# A helical minibinder against Aquifex aeolicus IF-3

The starting design was a 63-residue minibinder that laid its first and third helices against translation initiation factor IF-3 from Aquifex aeolicus. All structures and changes in binding described here were computed, and none was measured at the bench.

Target sequence: MSKLKEYRVNRQIRAKECRLIDENGQQIGIVPIEEALKIAEEKGLDLVEIAPQAKPPVCKIMDYGKFKYELKKKEREARKKQREHQIEVKDIRMKVRIDEHDLQVKLKHMREFLEEGDKVKVWLRFRGRENIYPELGKKLAERIINELSDIAEVEVQPKKEGNFMIFVLAPKRKK

Starting design: ESEMDRVIDELLQLLEDIEKGAISLDEAEREAKRLERKYGKYWQVRVLAELAKELVEEKRAKQ

Along binder helix 1, Met4 rested on the target's Asp99, while Asp5, Ile8 and Asp9 gathered around the target's Arg97. Further on, Leu12, Gln13 and Glu16 met the target's Arg129, and Leu15 touched its Tyr133. Binder helix 3 brought Trp43, Gln44, Val47, Leu48 and Leu51 against a stretch of the target running from Tyr133 to Leu140.

## Helix 1 and the target's arginines

The run began with p.Gln13Arg, and neither the variant nor the starting design was predicted to be the better binder. Gln13 had hydrogen-bonded to the target's Arg129, whereas arginine lay against it, bringing two positive charges together. A new contact between binder Leu12 and target Tyr133 may have offset that cost. The starting design remained the current lead.

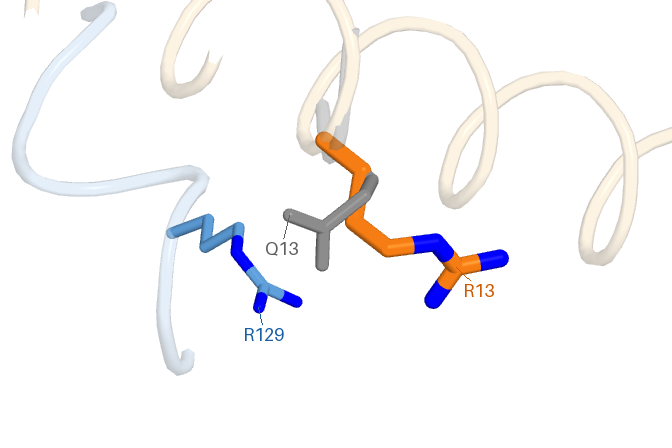
The p.Gln13Arg change beside target Arg129, with the old side chain gray, the new one orange and target residues blue. Only one of the repeated predictions is pictured each time, with dashes for its possible hydrogen bonds; only those that persist from model to model count as bonds in the text.

The next step combined p.Leu15Met and p.Glu16Arg, and predicted binding was judged worse. Leu15 had lain against the target's Tyr133 and shared a backbone hydrogen bond with it, and Glu16 had formed a salt bridge with target Arg129. The variant could not be placed reliably. Charge repulsion at position 16 was a plausible cause, though the changes were not separated.

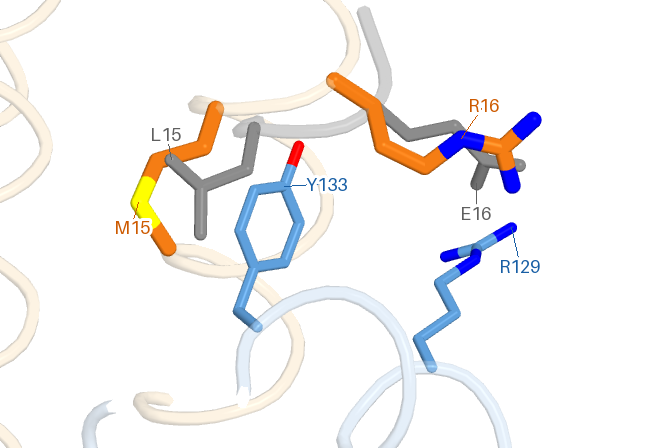
The p.Leu15Met and p.Glu16Arg changes with target Arg129 and Tyr133.

Together, p.Asp5Glu and p.Leu15Ile weakened predicted binding, and the model settled on no dependable arrangement. Both changes looked conservative, but glutamate lengthened the side chain that paired with the target's Arg97, and isoleucine put a branch near the backbone beside target Tyr133. Either might have spoiled the fit.

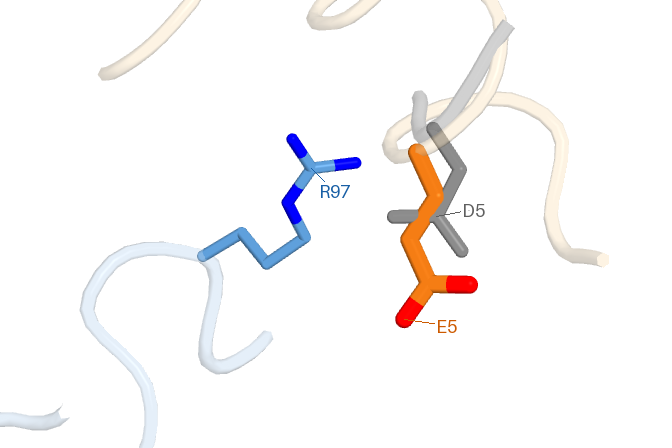
The p.Asp5Glu change beside target Arg97.

Between the current lead and a variant carrying p.Leu12Asn and p.Glu19Pro, the better predicted binder was the lead. Leu12 had leaned on the target's Arg129, while Glu19 only grazed target Tyr133. The variant's position was uncertain, but losing a hydrophobic contact and putting proline into a helix were both reasonable suspects.

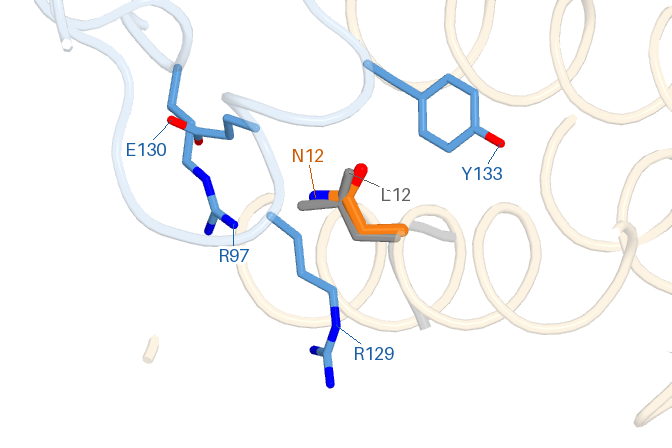
The p.Leu12Asn change among target Arg97, Arg129, Glu130 and Tyr133.

For p.Ile8Val, computed binding was about equivalent to the current lead's. Valine still reached the target's Arg97, so the missing carbon seemed to matter little. Binder Leu12 picked up target Tyr133, binder Met4 let go of target Asp99, and the change was not kept.

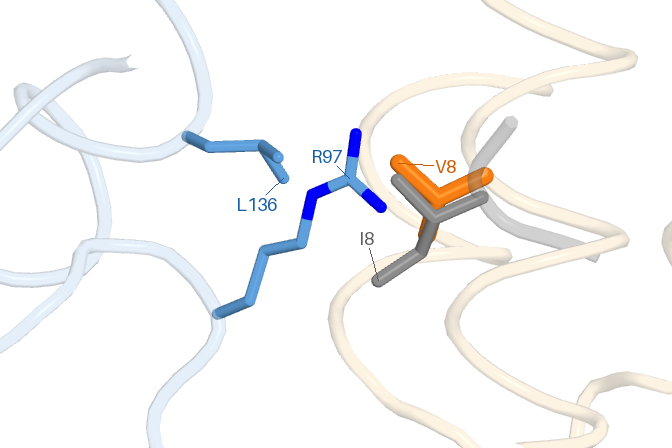
The p.Ile8Val change with target Arg97 and Leu136.

The change p.Glu16Met strengthened predicted binding and gave a new lead. Glutamate's salt bridge to the target's Arg129 was replaced by packing against both Arg129 and Tyr133. I inferred that a flexible, uncharged chain covering the arginine's stem and the aromatic ring was worth more than an ion pair that had to compete with water.

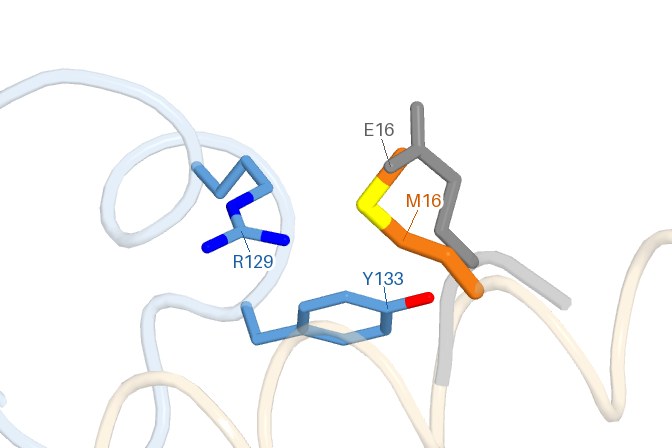
The p.Glu16Met change with target Arg129 and Tyr133.

With Met16 in place, p.Ile8Val was tried again, and neither design was clearly favored in the prediction. Valine once more kept isoleucine's contact with the target's Arg97, which binder Met4 now touched too. The current lead retained Ile8.

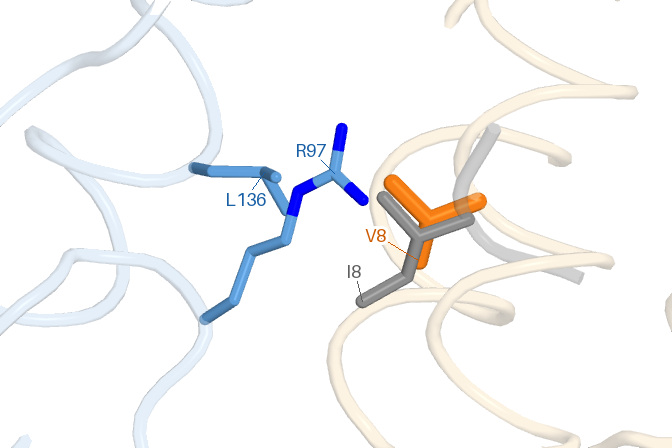
The p.Ile8Val change on the Met16 background, with target Arg97 and Leu136.

## Helix 3 near the target's Ile98 and Leu136

The p.Gln44Pro variant was predicted to bind better and became the current lead. Glutamine had hydrogen-bonded to the backbone of the target's Ile98 and rested on target Leu136; proline merely brushed these residues and target Arg97. Binder Trp43 gained target Arg143, while binder Val47 lost target Glu135. The contacts did not readily explain the gain, though proline often suits the start of a helix and may have steadied this one.

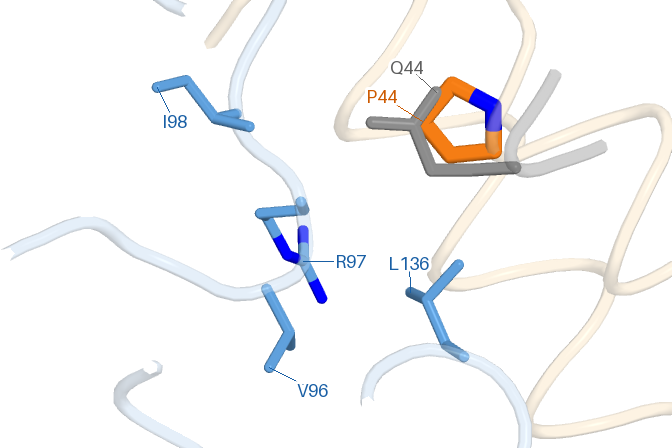
The p.Gln44Pro change with target Val96, Arg97, Ile98 and Leu136.

## Around the target's Tyr133

On its own, p.Leu15Phe greatly weakened predicted binding. Phenylalanine still lay against the target's Tyr133, but the backbone hydrogen bonds linking binder positions 15 and 16 to that tyrosine disappeared. The larger ring probably disturbed a closely fitted spot.

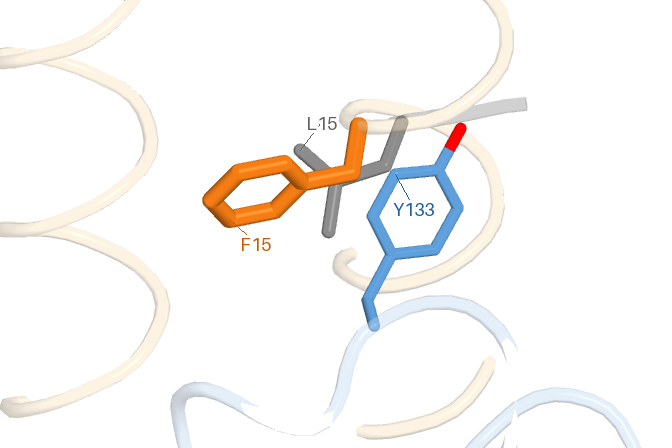
The p.Leu15Phe change beside target Tyr133.

Next came p.Leu12Pro with p.Leu48Val, and the current lead was by far the better predicted binder. Leu12 had been covering the target's Arg129 and Glu130, and Leu48 its Leu136. No trustworthy complex emerged. Proline likely distorted the middle of helix 1, but the shorter valine may also have contributed.

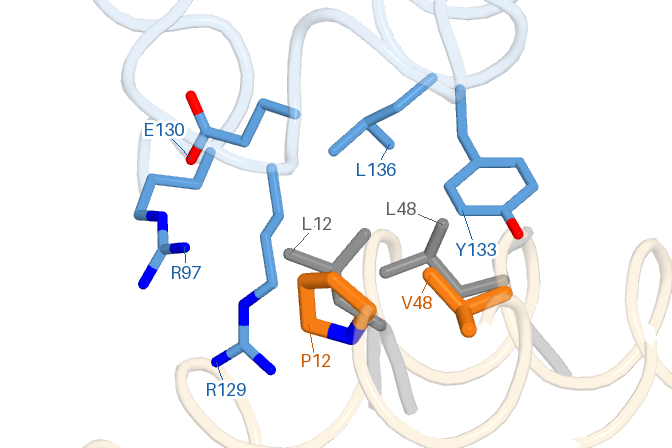
The p.Leu12Pro and p.Leu48Val changes, laid onto the earlier design's pose, with target Arg97, Arg129, Glu130, Tyr133 and Leu136.

With p.Glu19Asp and p.Leu55Lys, predicted binding was judged better, and both changes entered the current lead. Where glutamate had only skimmed the target's Tyr133, aspartate packed against it and formed a hydrogen bond. Leu55 had made no lasting target contact, but lysine reached the same tyrosine, as did binder Leu12. Enclosing the ring from both helices probably helped, although this step could not divide the credit.

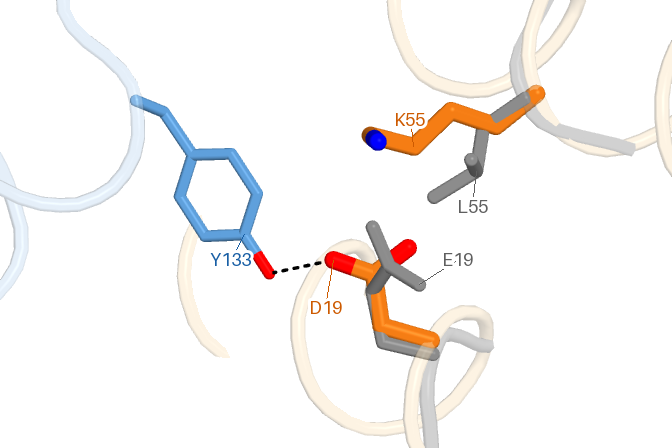
The p.Glu19Asp and p.Leu55Lys changes around target Tyr133.

Pairing p.Asp5Ser with p.Leu15Phe sharply weakened predicted binding and left the binder's placement unresolved. Serine could not reproduce Asp5's salt bridge to the target's Arg97. However, phenylalanine beside target Tyr133 had already been costly alone, so the step revealed little about serine.

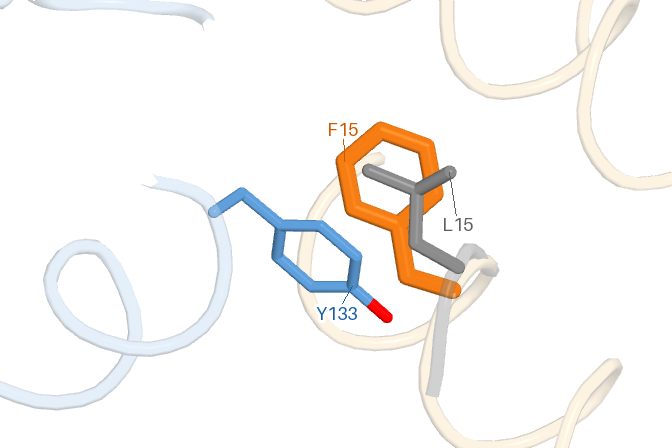
The p.Leu15Phe change from this pair, beside target Tyr133.

## Across the face, from the target's Arg97 to Arg143

Between the current lead and the variant with p.Asp5Trp and p.Ile8Tyr, the prediction strongly preferred the lead. Tryptophan traded the salt bridge to the target's Arg97 for packing, and tyrosine kept Arg97 while adding a hydrogen bond to target Glu130. Binder Met16 and Leu51 found new contacts, but Pro44 and Val47 came off target Leu136, and Met4 off target Asp99. The two bulky rings seemed to have shifted the binder on its site.

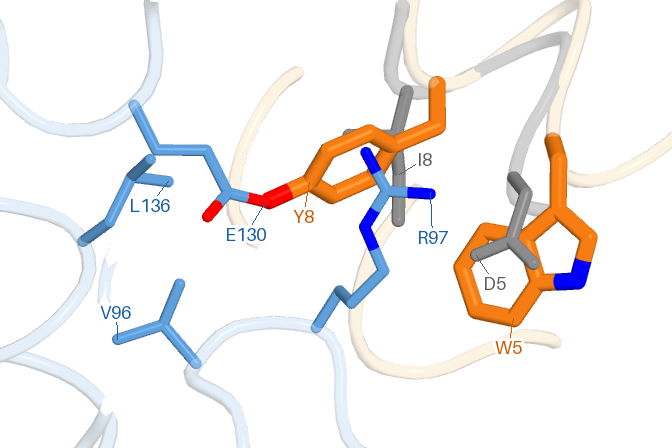
The p.Asp5Trp and p.Ile8Tyr changes with target Val96, Arg97, Glu130 and Leu136.

For p.Leu15Phe combined with p.Leu51Ala, computed binding was much worse. Alanine gave up Leu51's contacts with the target's Tyr133 and Glu135. Phenylalanine still touched Tyr133, but binder Met16 shifted its packing to target Ile132, Asp19 lost its hydrogen bond, and Pro44 left target Leu136. Trimming a neighbor evidently did not rescue the larger ring.

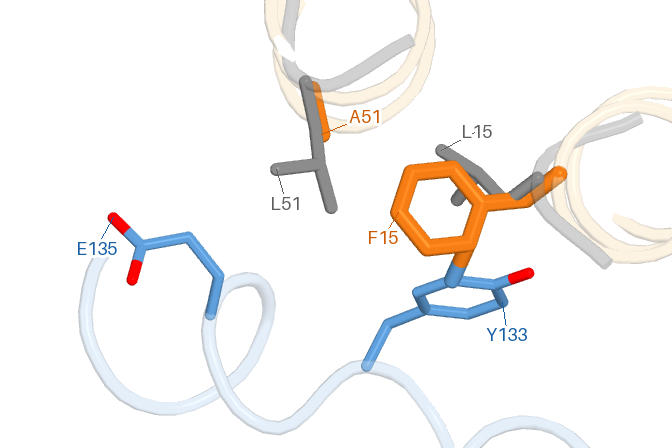
The p.Leu15Phe and p.Leu51Ala changes with target Tyr133 and Glu135.

The change p.Trp43Val weakened predicted binding by a wide margin. Tryptophan had spread across the target's Lys139, Leu140 and Arg143, whereas valine scarcely reached target Glu100 and Arg143. Binder Pro44 also lost target Leu136. This patch appeared to need a broad side chain to cover the leucine and the long stems of its basic neighbors.

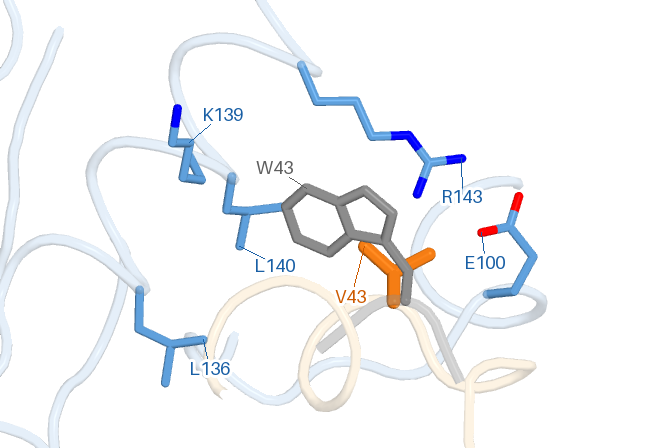
The p.Trp43Val change with target Glu100, Leu136, Lys139, Leu140 and Arg143.

Set against the p.Asp19Val variant, the current lead was much the better predicted binder. Valine could not make aspartate's hydrogen bond and hardly met the target's Tyr133. Binder Leu12 and Lys55 lost that ring too, and Met16 lost its backbone hydrogen bond to it. Asp19 thus seemed to hold a whole group of contacts in place.

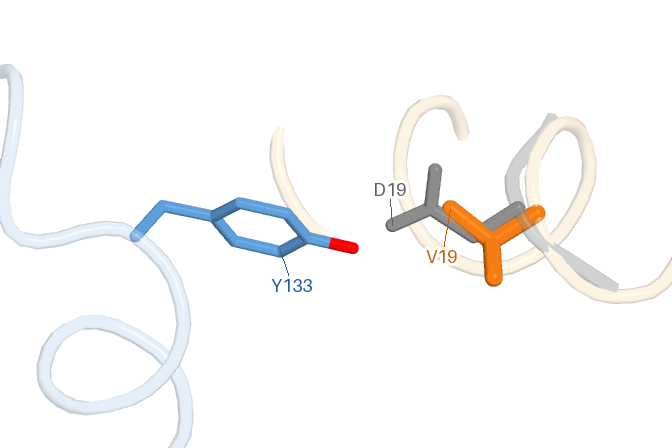
The p.Asp19Val change beside target Tyr133.

## What this face of IF-3 wants

The best design carried p.Glu16Met, p.Glu19Asp, p.Gln44Pro and p.Leu55Lys. It was predicted to bind far better than the start, with a confidently modelled interface.

Final design: ESEMDRVIDELLQLLMDIDKGAISLDEAEREAKRLERKYGKYWPVRVLAELAKEKVEEKRAKQ

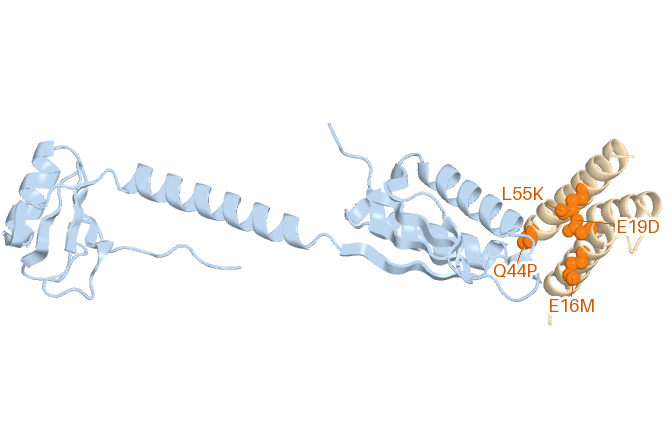
The final complex, with the target pale blue, the binder pale orange and the side chains that differ from the start as orange spheres.

The predictions favor a binder that surrounds the target's Tyr133, with leucines at positions 12, 15 and 51, methionine at 16, a short hydrogen-bonding aspartate at 19, and lysine at 55, which was tested only alongside Asp19. On helix 3 they favor a broad aromatic at 43 over the target's Lys139, Leu140 and Arg143, and proline at 44, with Val47 and Leu48 beside it on target Leu136. Near the target's Arg97, the best design kept acidic residues at 5 and 9, though neither was tested alone. Position 8 accepted isoleucine or valine, and position 13 glutamine or arginine.

The predictions argue most clearly against phenylalanine at 15 and valine at 19 or 43. Paired changes also counsel against proline at 12 or 19, arginine at 16, and large rings at 5 and 8 together. Every variant that replaced Leu15 fared worse in the models, so I would leave that leucine alone.